A histidine lying just after two consecutive prolines in a loop was the most distinctive residue of the site. The target was a bacterial quercetin dioxygenase-like cupin family protein, and the binder was a 74-residue minibinder. Every structure and binding outcome described here was computed, not measured.

Target sequence: MSNATAQTAGAWTQVDEKVRRRILSHTPEMMVVEVEFQPGGYGPPHAHPHLQSTYVKSGSFDFTVSGEMRTIGEGDSIVVPSNSLHSCESASGGRLIDVFAPAREDFLTR

Starting binder sequence: DTFDAVRREFRRLGLEERHLRRVLAALRSYADPQSVMFRVTRHMVYLTGLDARGRIAYASYNPREGEFDDTPIQ

Folding the sequences together gives this model.
Amino acid sequence: MSNATAQTAGAWTQVDEKVRRRILSHTPEMMVVEVEFQPGGYGPPHAHPHLQSTYVKSGSFDFTVSGEMRTIGEGDSIVVPSNSLHSCESASGGRLIDVFAPAREDFLTR
Amino acid sequence: DTFDAVRREFRRLGLEERHLRRVLAALRSYADPQSVMFRVTRHMVYLTGLDARGRIAYASYNPREGEFDDTPIQ
Repeated sequence: MSNATAQTAGAWTQVDEKVRRRILSHTPEMMVVEVEFQPGGYGPPHAHPHLQSTYVKSGSFDFTVSGEMRTIGEGDSIVVPSNSLHSCESASGGRLIDVFAPAREDFLTR
Repeated sequence: DTFDAVRREFRRLGLEERHLRRVLAALRSYADPQSVMFRVTRHMVYLTGLDARGRIAYASYNPREGEFDDTPIQ
């Protein structure tokens, strides 16, 4: 297996009753994460220095960045600037692809 | 009052006093407990507020594990 050409998705981690995530790929400079929300899943408000782009793979999300809520659906994306308060909730459930720069090292030890 | 609001949610959901005590202690550790955003569910308590350095600090508490976790979902 060539480590230079592809990475295998990591195992799912249940991070909340209705939310699980898995790391799809990473280097120190970036990380791609899939997050799966069951109906009613909630991503509480928080901030981090990592720049984040979130792509909606499926479903619909009420996504809030710096106090501004937008409903985003399949195919949409939103940028979370460094250290910006953000949260989300999905009544229907769905899947997000989060891209972080630099990598979320805190996810590697959890 | 944020402390009273958290107590009301614990009572409404029938959550145990030992967990309430730990959540209220955590709430006291924020720079301004009255401005802390929180949500209480049957399975998780979420707190977001400013720490002593003025930075946004997140914590969650799962009663089954009895520990706080400061790693956000996203």

That histidine, the target's His46, sat in a site built mainly from loops and strands, with a short helical stretch. Each mutant carried a single swap and was compared with the parent, meaning the best design up to that point.

## Mutant 1: I56Q

Predicted affinity following I56Q turned out lower. Ile56, on the binder's third strand, had packed against the target's His46, Ala47 and Leu85. Glutamine added a hydrogen bond to the Ala47 backbone but lost Leu85, suggesting that a polar contact was a poor exchange for nonpolar packing here. The swap was dropped.

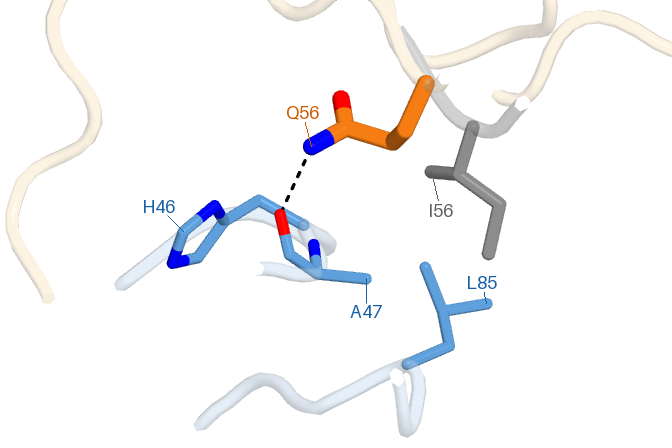
I56Q beside the target's His46, Ala47 and Leu85, with the old side chain in gray, the new one in orange and target residues in blue. The close-ups each come from a single predicted structure, whose polar contacts are dashed; only those that persist from model to model count as bonds in the text.

## Mutant 2: Y46R

With Y46R present, the binder's predicted hold loosened greatly. Tyr46, on the binder's second strand, had hydrogen-bonded to the target's Asp16 and packed against Asp16, Tyr42 and Pro44. The mutant could not be placed reliably and was discarded. Although arginine can pair with aspartate, it probably could not replace the flat aromatic ring.

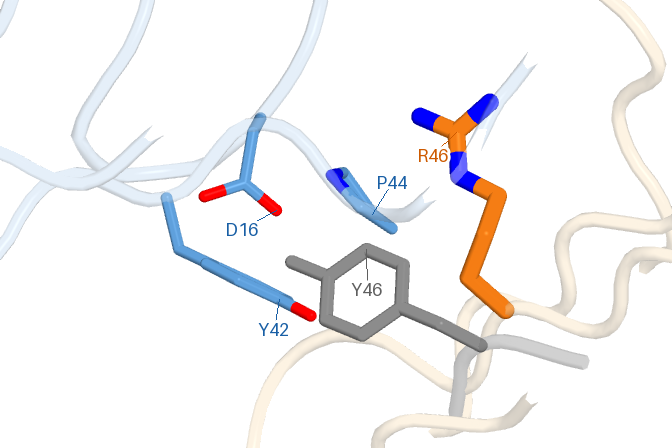
Y46R with the target's Asp16, Tyr42 and Pro44.

## Mutant 3: T48A

Modelled against the target, T48A showed a large loss in affinity. The binder's second-strand Thr48 had rested on the target's Pro45 and hydrogen-bonded to its backbone. Alanine has no hydroxyl and less bulk, and either deficit could explain why no dependable binding arrangement emerged. Threonine stayed.

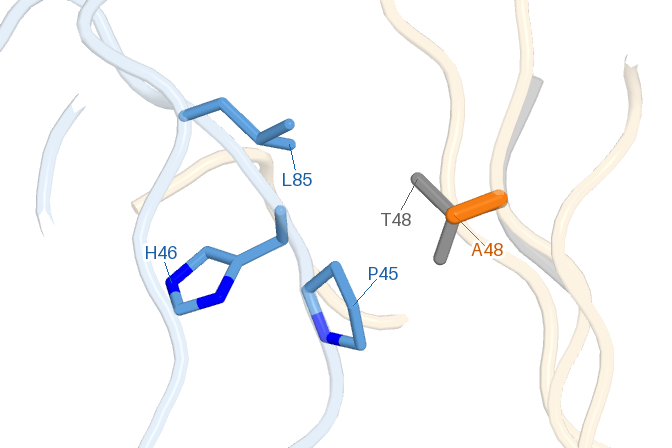
T48A laid onto the parent's pose, with the target's Pro45, His46 and Leu85.

## Mutant 4: I73Y

In predicted binding, the I73Y mutant was essentially unchanged. Ile73, in the binder's C-terminal loop, had packed against the target's Val15, Asp16, Val19 and Pro44. Tyrosine kept these partners, extended to Tyr42 and Gly43, and hydrogen-bonded to the Tyr42 backbone, but its own backbone no longer bonded to the target's Arg21.

Nearby, the binder's Pro72 moved its backbone hydrogen bond from the target's Arg21 to Arg104, and the binder's Asp70 gained a salt bridge to the target's Arg110. Gains and losses apparently balanced, and the parent was retained.

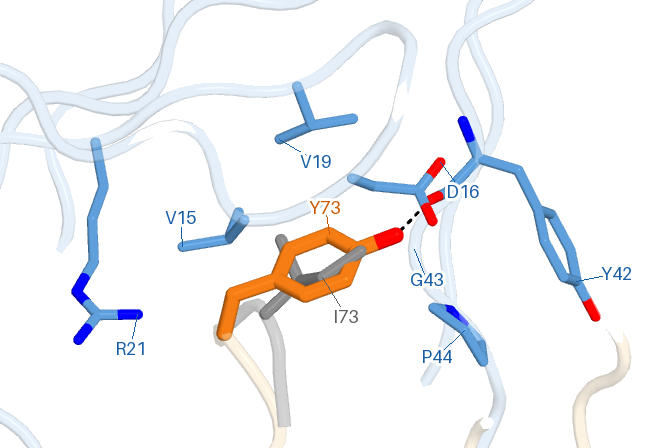
I73Y among the target's Val15, Asp16, Val19, Arg21, Tyr42, Gly43 and Pro44.

## Mutant 5: R39Q

With R39Q, computed binding came out far weaker than for the parent. Arg39, on the binder's first strand, had lain against the target's Tyr42 and formed a salt bridge with Glu89. Glutamine is shorter and neutral, so loss of that charge pair was a plausible reason why the mutant's position on the target was uncertain. It was not kept.

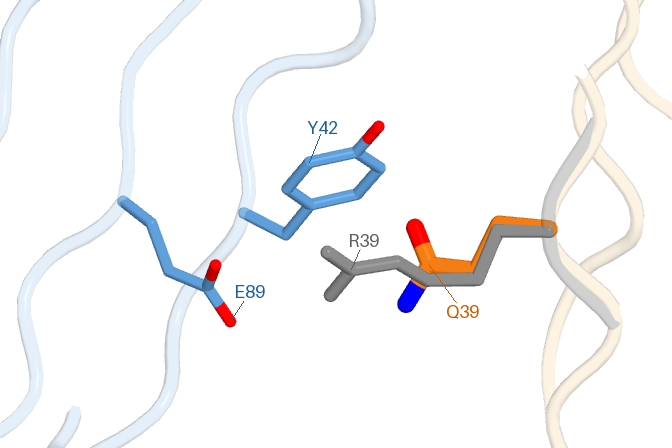
R39Q laid onto the parent's pose, with the target's Tyr42 and Glu89.

## Mutant 6: S60G

The binder with S60G was predicted to bind more strongly than the parent. Neither serine nor glycine at this third-strand position touched the target consistently, and the binder's Pro72 lost its backbone hydrogen bond to the target's Arg21. The contacts therefore did not explain the gain. This mutant became the parent.

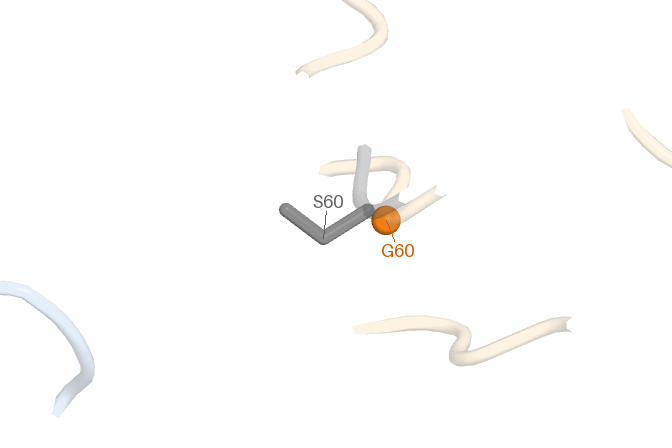
S60G, with no target residue near enough to be drawn.

## Mutant 7: Y46R

Predicted affinity following Y46R, now on the Gly60 parent, turned out much lower. The binder's Tyr46 had still been hydrogen-bonded to the target's Asp16 and packed against Tyr42 and Pro44. Arginine again left the complex without a trustworthy model, consistent with a need for the ring, and was rejected.

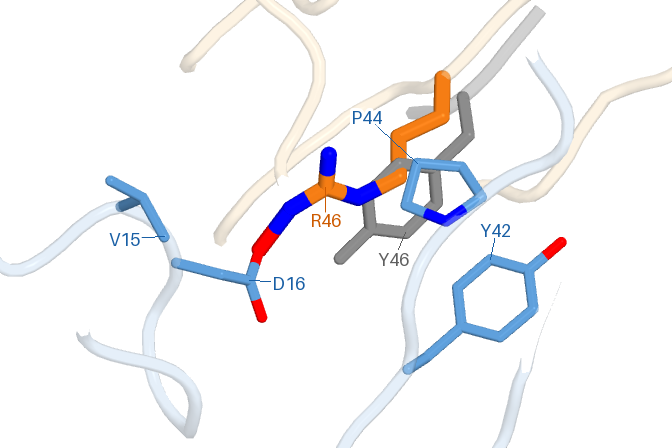
Y46R with the target's Val15, Asp16, Tyr42 and Pro44.

## Mutant 8: M44R

Once M44R was present, the modelled hold on the target tightened. Met44, on the binder's second strand, had only grazed the target's Asp16. Arginine packed against Asp16, formed a salt bridge with it and hydrogen-bonded to the target's Val15 backbone. A long, positive side chain evidently suited this acidic strand.

The binder's C-terminal loop also adjusted. Thr71 met the target's Val15, while Pro72 exchanged packing on the target's His46 for Asp106 and took over from Ile73 in bonding to the target's Arg21. The S60G/M44R design became the parent.

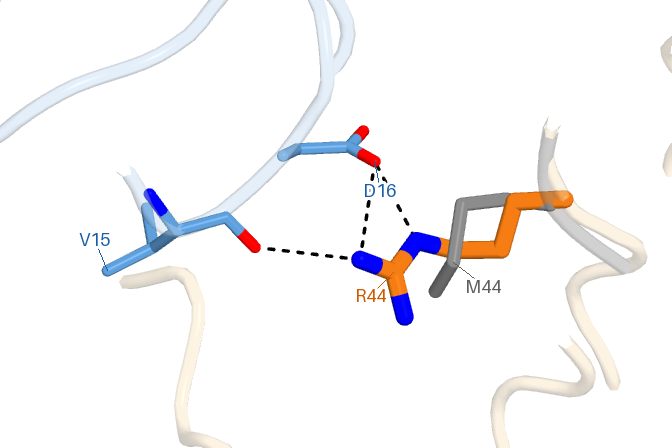
M44R beside the target's Val15 and Asp16.

## Mutant 9: Y46R

Modelled on the new parent, Y46R gave a large loss in affinity. The binder's Tyr46 had retained its hydrogen bond and packing at the target's Asp16, Tyr42 and Pro44, whereas the mutant had no reliable placement. The neighbouring binder residue Arg44, though also engaging Asp16, seemingly could not compensate. Tyrosine remained.

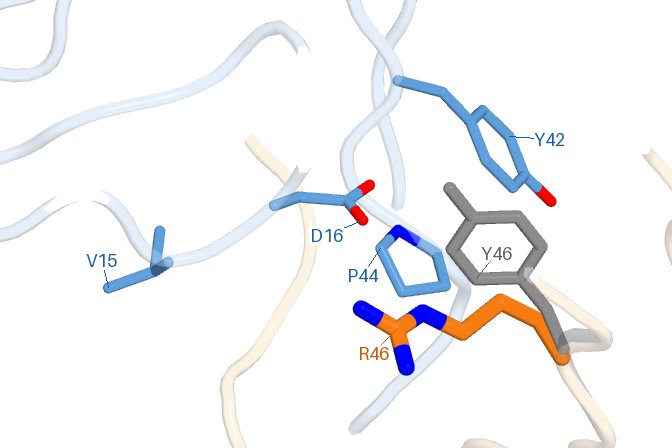
Y46R laid onto the parent's pose, with the target's Val15, Asp16, Tyr42 and Pro44.

## Mutant 10: Y30L

The Y30L mutant was about unchanged in computed binding. Position 30 lay in a binder loop, where neither residue made lasting contact with the target. The binder's Thr71 and Pro72 lost their packing on the target's Val15 and Asp106, respectively, at no evident cost. The swap was not carried forward.

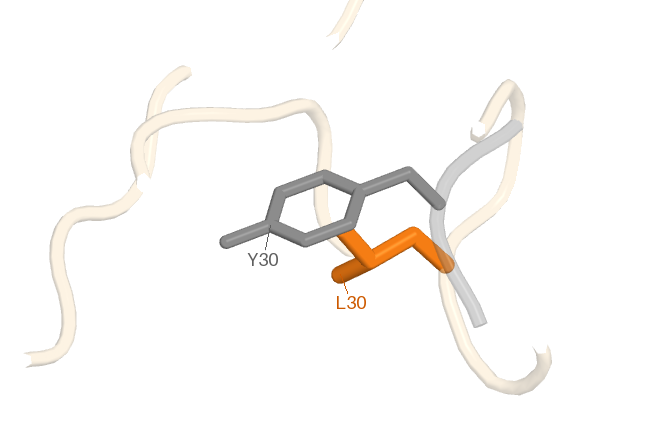
Y30L, with no target residue close enough to be shown.

## Mutant 11: I56Q

With I56Q on the S60G/M44R parent, predicted binding came out far weaker. This time glutamine kept the target's Ala47 and Leu85 but lost His46 and made no hydrogen bond. The binder's Pro72 also left the target's Asp106. In both backgrounds glutamine covered only part of the patch that isoleucine had spanned, which probably accounted for the losses. Ile56 was retained.

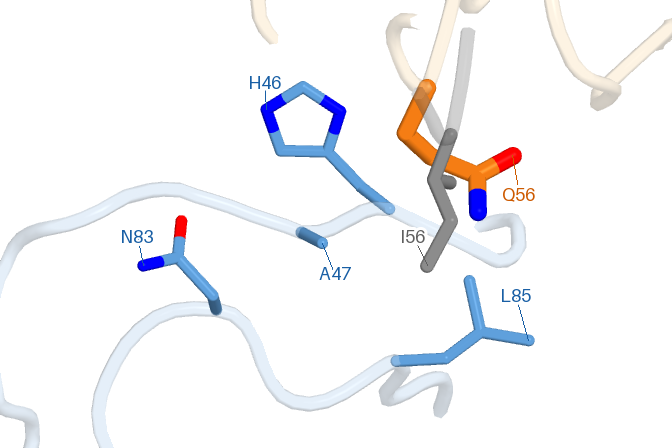
I56Q with the target's His46, Ala47, Asn83 and Leu85.

## Mutant 12: I56E

The binder with I56E was expected to bind far more weakly than the parent. Glutamate touched only the target's His46, giving up isoleucine's packing on Ala47 and Leu85, and the binder's Pro72 again lost the target's Asp106. A carboxylate, which is costly to remove from water, appeared ill suited to this largely nonpolar patch. The swap was discarded.

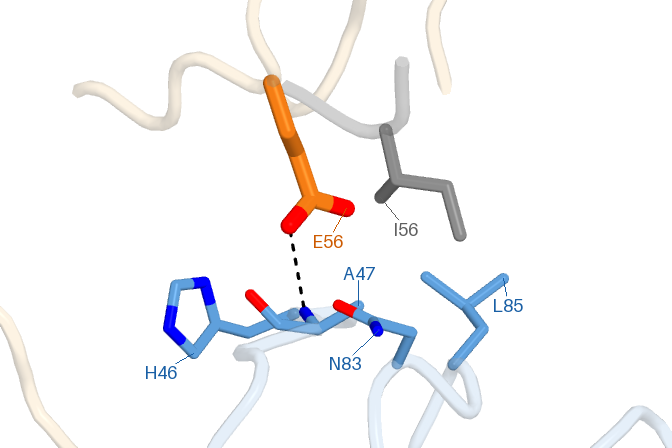
I56E with the target's His46, Ala47, Asn83 and Leu85.

## Mutant 13: R39Q

Computed affinity following R39Q turned out much lower on this parent too. The binder's Arg39 had still been engaging the target's Tyr42 and Glu89, and the glutamine mutant could not be positioned with confidence. The salt bridge added at binder position 44 apparently did not make this one dispensable, and arginine stayed.

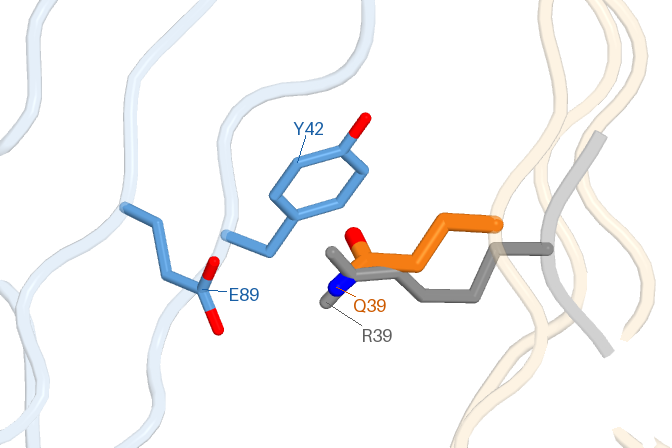
R39Q with the target's Tyr42 and Glu89.

## Mutant 14: H43F

With H43F present, the predicted hold loosened. His43, in the loop preceding the binder's second strand, had both packed against and hydrogen-bonded to the target's Glu17. Phenylalanine kept the packing but had no donor for the carboxylate, a likely cause of the decline.

The binder's Arg44 also stopped packing on the target's Asp16. The binder's Thr71 shifted from the target's Val15 to Arg110, and its Pro72 touched the target's His46 while losing the bond to Arg21. The parent was unchanged.

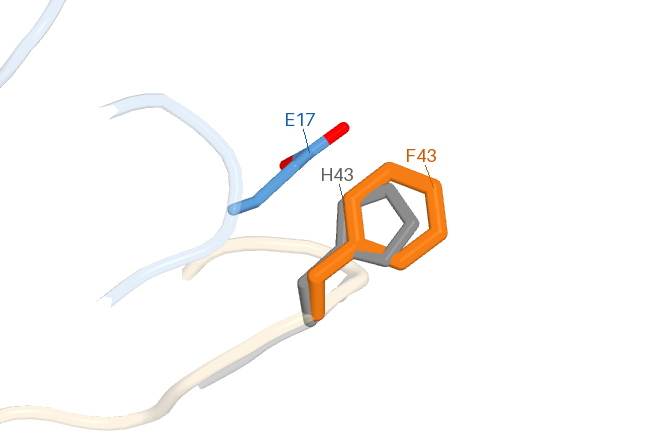
H43F beside the target's Glu17.

## Mutant 15: R39H

Modelled against the target, R39H showed a large loss in affinity, and it was rejected. No credible binding arrangement replaced the one in which the binder's Arg39 met the target's Tyr42 and Glu89. Histidine is shorter and mostly uncharged at neutral pH, so, like glutamine, it presumably could not sustain the salt bridge.

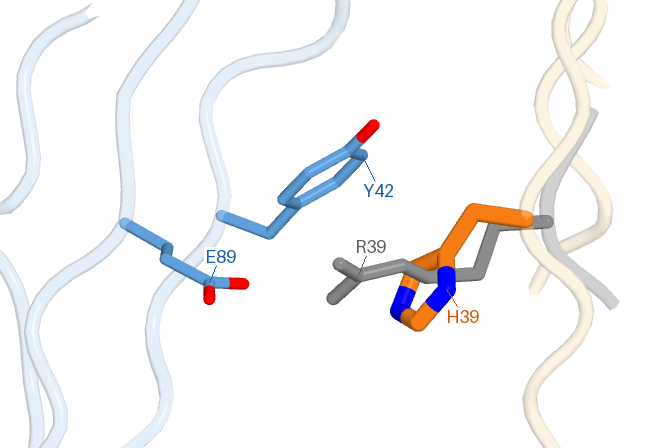
R39H with the target's Tyr42 and Glu89.

## Mutant 16: Q74L

In predicted binding, the Q74L mutant was improved. Gln74, the binder's last residue, had hydrogen-bonded to the target's Asp98 and, through its own backbone, to the target's His46. Leucine gave up Asp98 but packed against the target's Val35, and its backbone bonded to both His46 and Arg104.

The binder's His43 gained a hydrogen bond to the target's Asp16, and the backbone of the binder's Ile73 regained the target's Arg21. A nonpolar side chain may have seated the terminus better. The S60G/M44R/Q74L design became the parent.

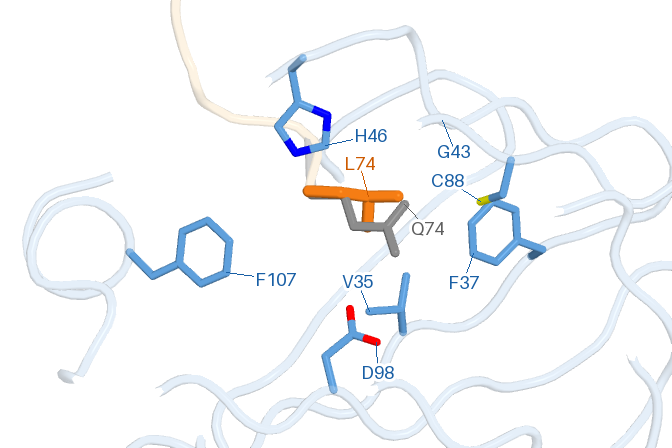
Q74L among the target's Val35, Phe37, Gly43, His46, Cys88, Asp98 and Phe107.

## Mutant 17: R44N

With R44N, modelled binding came out far weaker than for the parent. Asparagine hydrogen-bonded to the target's Asp16 but lost arginine's salt bridge, its packing and its bond to the target's Val15 backbone. Together with the earlier methionine, this suggested that length or polarity alone could not match a long, charged side chain.

Elsewhere, the binder's Met37, His43 and Pro72 lost contacts with the target's Leu85, Asp16 and Arg21, respectively. New contacts from the binder's Asp69 and Thr71 to the target's Arg110 did not make up the difference, and Arg44 was kept.

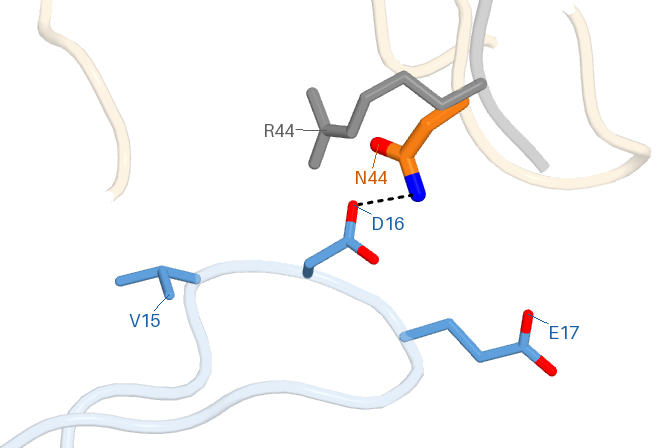
R44N with the target's Val15, Asp16 and Glu17.

## Mutant 18: L74S

The binder with L74S was predicted to bind more weakly than the parent. Serine kept the backbone bond to the target's His46 and restored a hydrogen bond to Asp98, but lost Val35 and Arg104. The binder's Ile73 also lost its backbone bond to the target's Arg21. Both polar residues tried here reached Asp98 yet trailed leucine, implying that nonpolar packing was worth more. Leu74 remained.

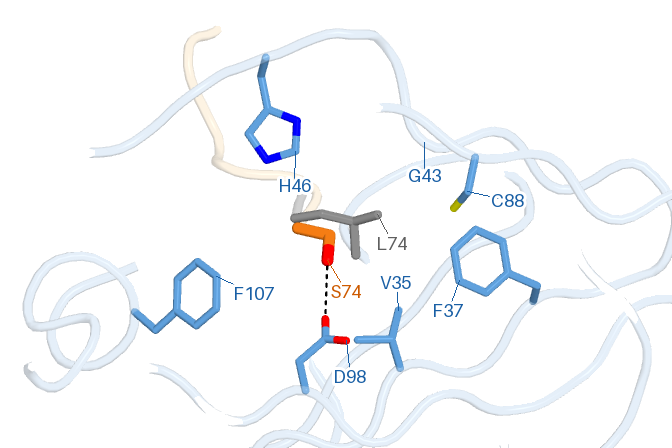
L74S among the target's Val35, Phe37, Gly43, His46, Cys88, Asp98 and Phe107.

## The final design and the target's preferences

The best design overall was S60G/M44R/Q74L. It was predicted to bind far better than the starting binder, and its interface was modelled with confidence.

Final binder sequence: DTFDAVRREFRRLGLEERHLRRVLAALRSYADPQSVMFRVTRHRVYLTGLDARGRIAYAGYNPREGEFDDTPIL

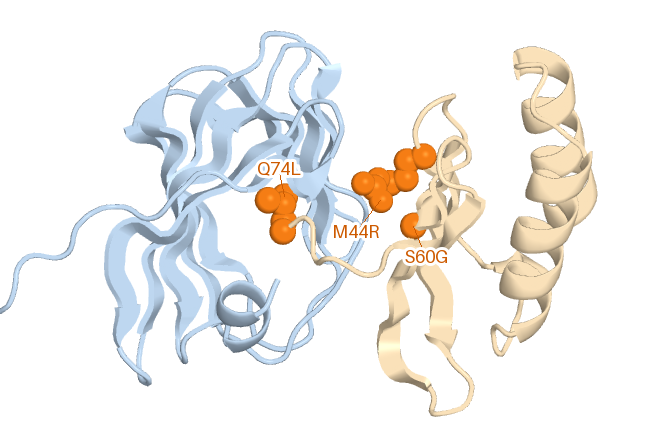
The whole final complex, with the target in pale blue, the binder in pale orange and side chains that differ from the start as orange spheres.

The predictions favored long, positive side chains facing the target's acidic strand residues, with binder Arg39 at Glu89 and binder Arg44 at Asp16. They also favored a hydrogen-bonding ring, binder His43, beside the target's Glu17. Along the target's stretch from Tyr42 to Ala47, they preferred the aromatic binder Tyr46 against Tyr42 and Pro44, the hydroxyl-bearing binder Thr48 at Pro45, and the nonpolar binder Ile56 across His46, Ala47 and Leu85. The binder's Met37 and Tyr58 added packing there but were not varied.

At the binder's C-terminus, the models favored leucine at position 74 against the target's Val35, with the tail's backbone bonded to the target's Arg21, His46 and Arg104. Binder position 73 accepted isoleucine or tyrosine, position 30 accepted tyrosine or leucine, and glycine was preferred at 60 for no visible reason.

The predictions disfavored shorter, neutral replacements for either interface arginine, phenylalanine at binder position 43, arginine at 46, alanine at 48, and polar or acidic side chains at 56. At 56 and 74 in particular, a hydrogen bond was not predicted to repay the loss of nonpolar packing.